User: The target is LOB domain-containing protein 3, from Pentapetalae.

Target sequence: MGLQSVSRGRTHQPCAACRMLRRRCDSSCILAPYFPCDEMDKFAKVHNVFGASNVIKMIQIVEERNREDAVKALVYEATARIRDPVYGSTGAICQLQKMVQELKMQL

Starting binder: GLQILSGASKEGEPDKDSILIKFEDGTIILFEPNSDKKLSEEEAERFAKEIVEALKKSPEEALKLMKEIAEKEGINIFVFAQQ

Here is the predicted structure of the unmutated complex.
């Protein structure tokens, strides 16, 4: 009885993404590791701004070791865009600006 | 090097015909149509390379170029850098 709950939480309780999309969440869900069931606001933000398709594409195109950082970047940009629809992407560009200047110094 | 990811998502997910381009340095550029106008993978690759080149020169030049492309093509452009 107690041992059943350890692995079945994910199968009985869909992740925030699958819950919001009203779809089945199984062990192969690519969104589940990054949108746990208790973080509905996190997925709501990226879903409103990018849509589930773009969130999935972003996660798919990056290597697994970088996916958590990719999700953080998506959440940051979505949060900025919700707060300021005109200038929402400026934050991401500013972070990119810092990284580009580091690359220029290495050339 | 370049990875391009486009086309429909898995079943049950709407797709805005967005194109993702990933560079070897971890830079990712997302092109998202604002309207029914579609952007080809060839056009997206060209614009992404131009944006990266502009970024190497000046963040201000890159932002200006991104705004010009976005307006002309009717798309949203997002740039994400990876470590």
């Amino acid at each position: 009885m107690g041992l059943q709950s350890v692995s079945r939480g994910r199968t009985h309780q869909p992740c925030a993404a699958c819950r919001m999309l009203r779809r089945r969440c199984d062990s192969s869900c690519i969104l589940a590791p990054y949108f746990p069931c208790d973080e509905m606001d996190k997925f709501a933000k990226v879903h409103n701004v990018f849509g589930a398709s773009n969130v999935i594409k972003m996660i798919q195109i990056v290597e697994e070791r970088n996916r958590e950082d990719a999700v953080k970047a998506l959440v940051y940009e979505a949060t900025a865009r919700i707060r300021d629809p005109v200038y929402g992407s400026t934050g991401a560009i500013c972070q990119l600006q810092k990284m580009v200047q580091e690359l220029k110094m290495q050339l | 090097g370049l990875q391009i990811l486009s086309g429909a998502s898995k079943e049950g997910e709407p797709d805005k015909d967005s194109i993702l381009i990933k560079f070897e340095d971890g830079t990712i550029i997302l092109f998202e149509p604002n309207s029914d106008k579609k952007l080809s993978e060839e056009e997206a690759e060209r614009f992404a390379k131009e944006i990266v080149e502009a970024l190497k020169k000046s963040p201000e030049e890159a932002l200006k170029l991104m705004k010009e492309i976005a307006e002309k093509e009717g798309i949203n452009i997002f740039v994400f850098a990876q470590q």

No assay lies behind any of this: the structures and all effects on binding are a model's predictions.

Round 1 mutates the binder with S6M, K57R and F78M. What happens?

Model: Predicted affinity falls sharply, and no reliable pose emerges. Binder Ser6 only grazes the target and binder Lys57 has no stable contact, but Phe78, on strand 4, lies against target Phe50, Glu77 and Arg81. Losing its flat ring is a plausible cause, though not an isolated one.

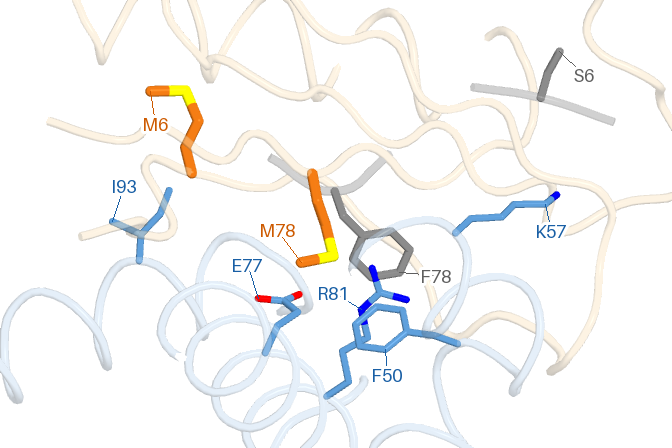
F78M and S6M near target Phe50, Lys57, Glu77 and Arg81, with old side chains gray, new ones orange and target residues blue. Only one of the repeated predictions is pictured each time, with dashes for its possible hydrogen bonds; the discussion ignores those that don't recur across predictions.

User: What about E24P with F80W?

Model: This is expected to be a stronger binder, and it becomes the incumbent. Loop position 24 stays off the target. On strand 4, Phe80 met target Phe50, Met58, Ala73 and Leu74; Trp80 keeps Met58 and Ala73 and reaches Val62, Asp69 and Ala70. Binder Phe78 shifts from target Phe50 and Arg81 to Ala73 and Leu74, and binder Glu32 gains a salt bridge to Arg81. The larger ring may cover these helices better, although proline could contribute by stiffening its loop.

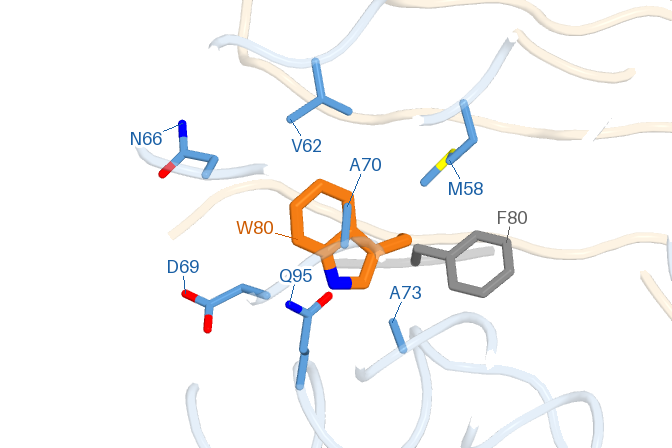
F80W with target Met58, Val62, Asp69, Ala70 and Ala73.

User: Round 3 adds L5D and I28M to that.

Model: They are expected to hurt badly, leaving the binder without a credible placement. Binder Leu5 rests on target Lys57 and Ile61, and Ile28 on Met58. Aspartate puts charge on a greasy patch, and methionine lacks the branching that favors strands; either could be responsible.

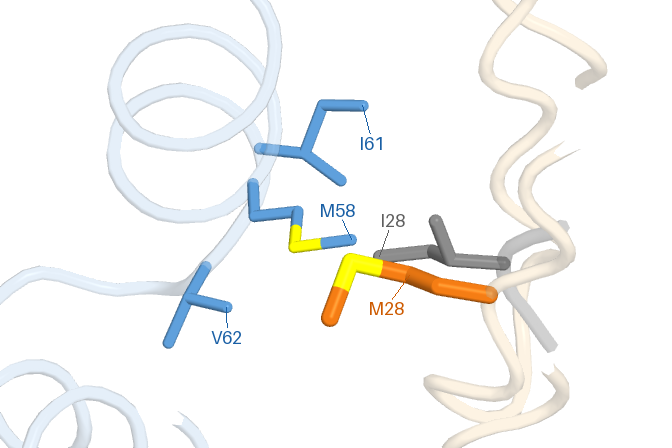
I28M with target Met58, Ile61 and Val62.

User: And L20Y with E32R?

Model: Predicted affinity decreases steeply, with no dependable pose. Binder Leu20, on strand 2, nestles against target Lys57, Met58 and Ile61, where tyrosine may be too bulky. Arginine at 32 would also replace the salt bridge to target Arg81 with like charges.

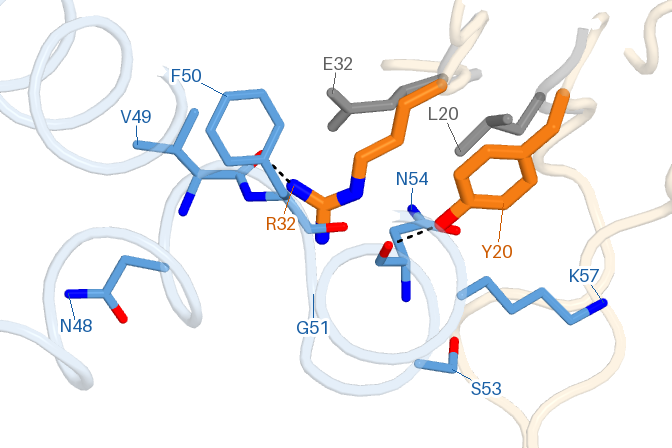
L20Y and E32R with target Val49, Phe50, Asn54 and Lys57.

User: Suppose L20Y comes with K22Y instead.

Model: That pair is predicted to be strongly deleterious too, and the pose is unresolved. Binder Lys22 lies along target Ile61 and hydrogen-bonds to its backbone, which tyrosine may not reproduce. L20Y is common to both rounds, making it a suspect, but it never appears alone.

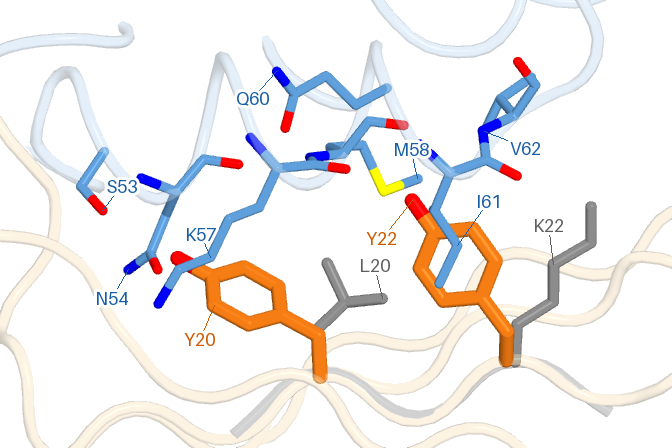
L20Y and K22Y, laid onto the incumbent's pose, with target Lys57, Met58 and Ile61.

User: How do Q3L and L30F fare in round 6?

Model: The variant is expected to be a much weaker binder, with no trustworthy arrangement on the target. Binder Gln3 touches target Ile61, which would seem to suit leucine. Leu30, on strand 3, sits against target Phe50 and Asn54, and a ring may fit that space poorly.

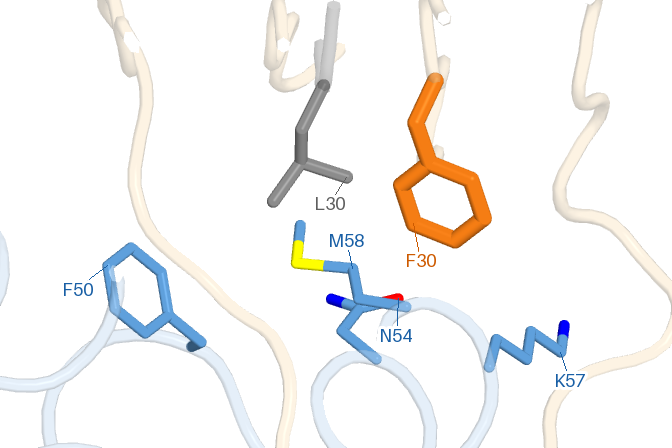
L30F with target Phe50, Asn54, Lys57 and Met58.

User: What do Q3F and M66T do?

Model: Predicted affinity drops a long way, and the placement becomes uncertain. Binder Gln3 again loses its polar tip beside target Ile61, while Met66 has no lasting contact in the incumbent. Threonine might unsettle the binder's second helix, but the contacts do not explain this result.

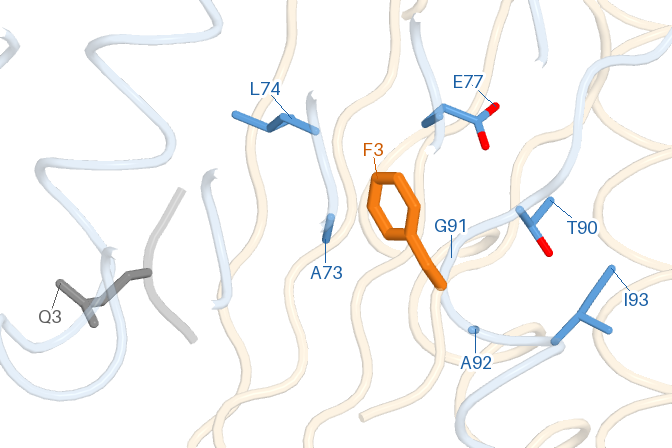
Q3F, laid onto the incumbent's pose, with target Ala73, Leu74, Glu77 and Ile93.

User: Round 8 tries L30P and F78L.

Model: These are expected to hurt greatly, and no convincing complex forms. Proline removes a backbone NH from the strand that meets target Phe50 and Asn54, possibly distorting the sheet. Leucine also offers less surface than binder Phe78 to target Ala73, Leu74 and Glu77.

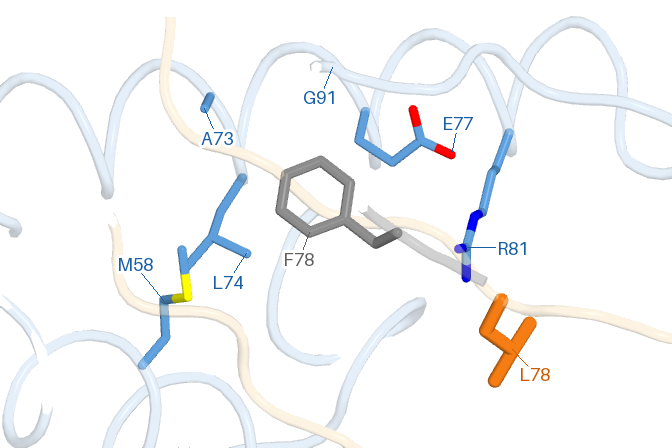
F78L, laid onto the incumbent's pose, with target Ala73, Leu74 and Glu77.

User: What if E13P accompanies a reversal, W80F?

Model: A far weaker binder is expected, without a settled pose. Binder Glu13 hydrogen-bonds to target His47 and touches Ala52, and proline cannot supply that side-chain bond. Phenylalanine presumably gives up Trp80's reach to target Val62, Asp69 and Ala70. Yet the starting design docks with Phe80, so the reversal may not be the whole story.

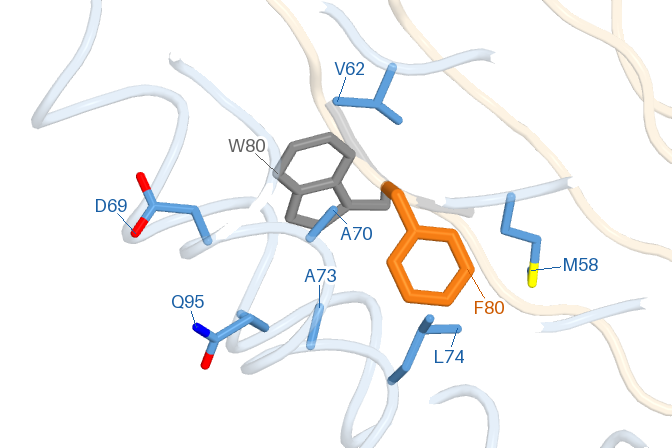
W80F with target Met58, Val62, Asp69, Ala70 and Ala73.

User: How about N76E and F78K, both on strand 4?

Model: Predicted affinity falls heavily, and the binder cannot be placed with confidence. Binder Asn76 contacts target Arg81, so glutamate looks complementary. But lysine replaces Phe78's ring with a flexible, charged chain beside target Ala73 and Leu74, where burying it would probably be costly.

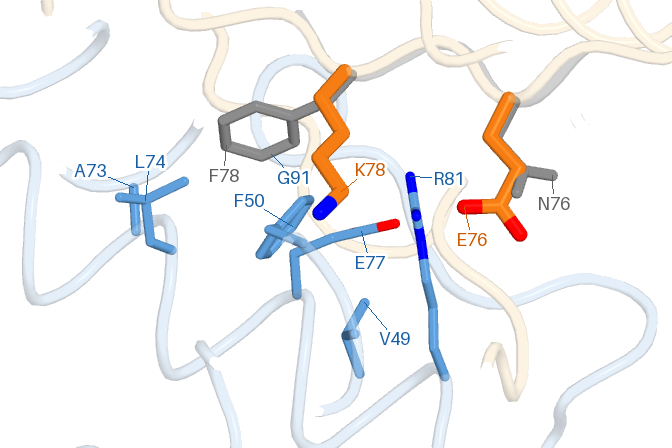
F78K and N76E, laid onto the incumbent's pose, with target Ala73, Leu74, Glu77 and Arg81.

User: Round 11 brings I28Y and L30T.

Model: The combination is predicted to be highly deleterious, and its pose is unreliable. Tyrosine may crowd target Met58 where binder Ile28 fits, while threonine is shorter and more polar than Leu30 against target Phe50. Larger and smaller replacements at 30 both appear in losing variants, suggesting that shape matters.

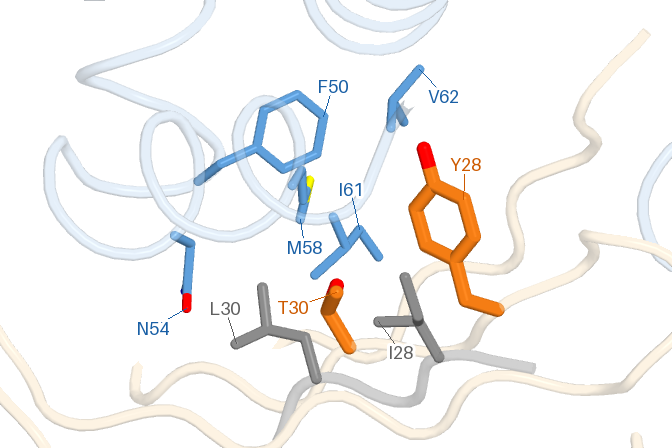
I28Y and L30T with target Phe50, Asn54 and Met58.

User: What comes of K10R, P59R and F78I?

Model: Predicted affinity decreases drastically, with no clear binding mode. Arginine at binder position 10 keeps a positive charge near target Arg23. Pro59, on the second helix, trades a compact contact with target Val100 for a long charged chain, and isoleucine lacks Phe78's flat face toward target Ala73 and Leu74. The blame cannot be divided.

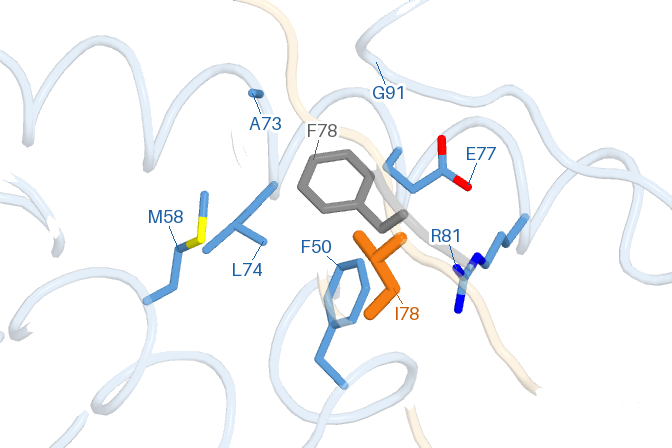
F78I, laid onto the incumbent's pose, with target Phe50, Ala73, Leu74 and Glu77.

User: And L5I, E32Q and L55M?

Model: Predicted affinity rises, making this the new incumbent. Binder Ile5 keeps leucine's contacts with target Lys57 and Ile61. Gln32 stays against target Phe50, turns the Arg81 salt bridge into a hydrogen bond and adds one to the backbone of Val49; an amide can donate as well as accept. On the first helix, Met55 settles against target Leu96 and Met99, where leucine only brushed Leu96. Binder Phe78 regains target Phe50, though Trp80 loses Ala73. No single mutation can be credited.

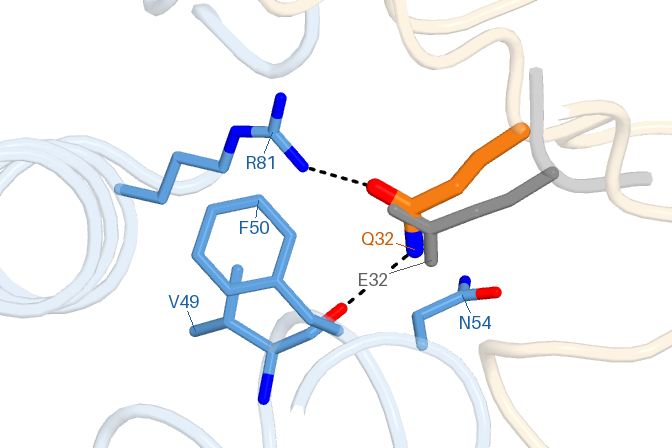
E32Q with target Val49, Phe50, Asn54 and Arg81.

User: Round 14 builds on that with S18F, P59V and V79H.

Model: They are expected to hurt severely, and the docking becomes doubtful. Phenylalanine cannot make binder Ser18's hydrogen bond to target Asn54, which may be the main cost. Pro59's fit against target Val100 also changes, while Val79 only skims target Gln95.

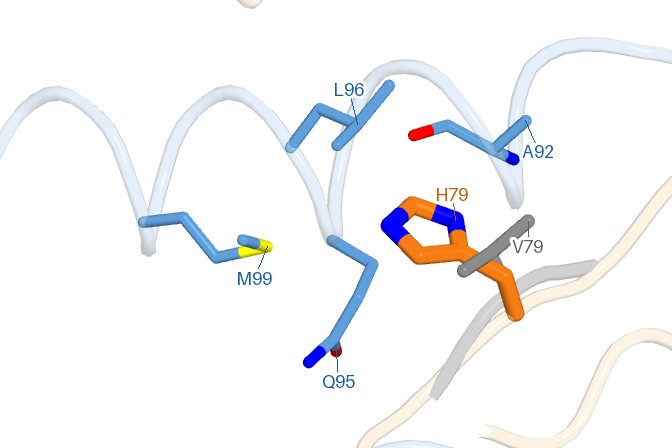
V79H, laid onto the incumbent's pose, with target Gln95, Leu96 and Met99.

User: What about G12N with F78Y?

Model: This is expected to be a much weaker binder, lacking a reliable pose. Binder Gly12 sits in a loop with no persistent contact. Phe78 is surrounded by target Phe50, Met58, Ala73, Leu74 and Glu77, and that largely nonpolar site may have no room for an added hydroxyl.

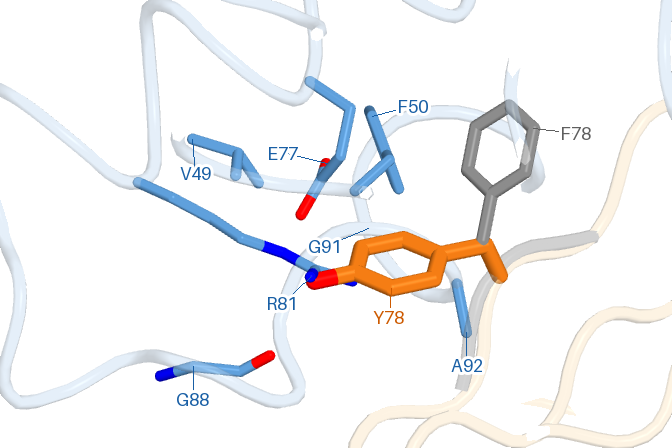
F78Y, laid onto the incumbent's pose, with target Phe50, Glu77 and Arg81.

User: And G12N with A70E?

Model: Predicted affinity increases, and this variant takes over as incumbent. Binder Ala70, on the second helix, grazed target Ser89, and neither Glu70 nor Asn12 holds a contact. Binder Ser6 gains a backbone hydrogen bond to target Lys57, but the mutated residues' contacts do not explain the improvement. Since G12N is tolerated here, F78Y is the likelier culprit in the previous round.

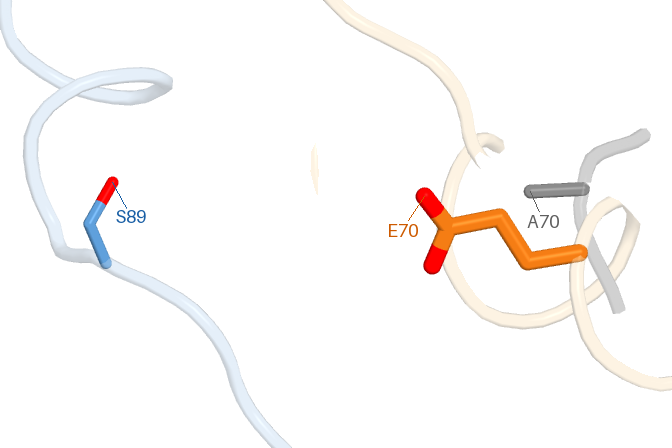
A70E with target Ser89.

User: Round 17 tries I77Q and F78R.

Model: The pair is predicted to be very deleterious, with no well-defined complex. Binder Ile77 hydrogen-bonds to target Arg81 through its backbone, which glutamine could keep if the strand holds. Arginine at 78 brings charge against target Phe50, Ala73 and Leu74, probably a poor match despite nearby Glu77.

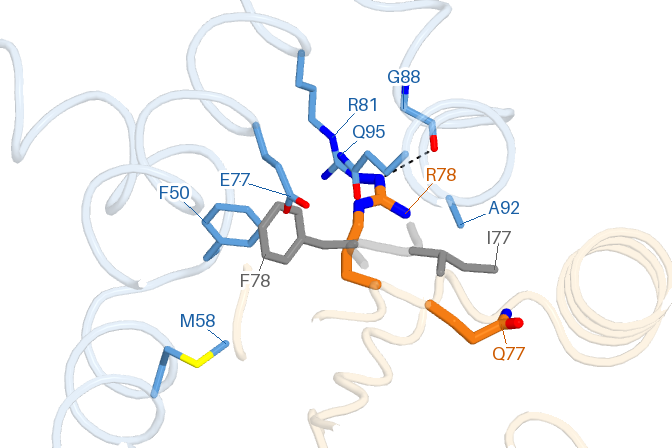
F78R and I77Q, laid onto the incumbent's pose, with target Phe50, Met58, Glu77 and Arg81.

User: Which design comes out best?

Model: The round 16 incumbent, carrying L5I, G12N, E24P, E32Q, L55M, A70E and F80W. It is expected to be a far stronger binder than the start, and its interface is predicted with confidence.

Final binder: GLQIISGASKENEPDKDSILIKFPDGTIILFQPNSDKKLSEEEAERFAKEIVEAMKKSPEEALKLMKEIEEKEGINIFVWAQQ

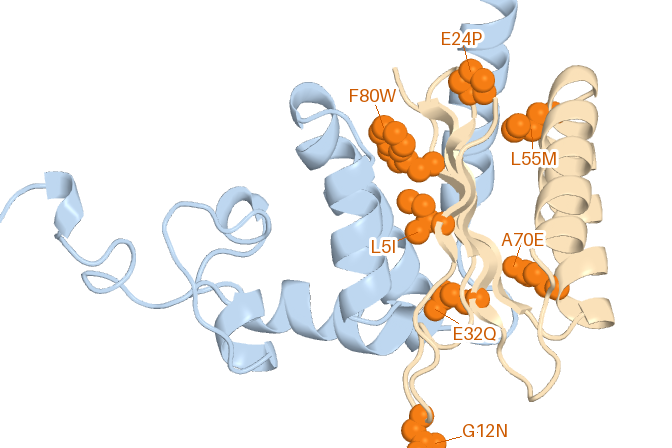
The final complex, with the target pale blue, the binder pale orange and side chains that differ from the start as orange spheres.

User: So what does this target want from a binder?

Model: The predictions favor a sheet with a closely fitted hydrophobic face. Binder Ile5, Leu20, Ile28 and Leu30 supply medium aliphatic chains for target Phe50, Lys57, Met58 and Ile61. Position 78 favors phenylalanine against target Phe50, Ala73 and Leu74: every variant replacing it fares far worse, though always with other mutations present. Position 80 favors tryptophan, which spans target Met58, Val62 and Ala70 and hydrogen-bonds to Asp69.

Around this core, the favored design uses hydrogen bonds: binder Ser18 to target Asn54, Lys22 to the Ile61 backbone, and Gln32 to Arg81 and the Val49 backbone. Binder Pro59, Leu63 and Met66 add nonpolar cover over target Ile93, Leu96 and Val100.

With the caveat that mutations come in groups, the predictions argue against charge at binder positions 5 and 78, aromatic rings at 3, 20, 28 and 30, proline within the sheet, and a positive side chain facing target Arg81.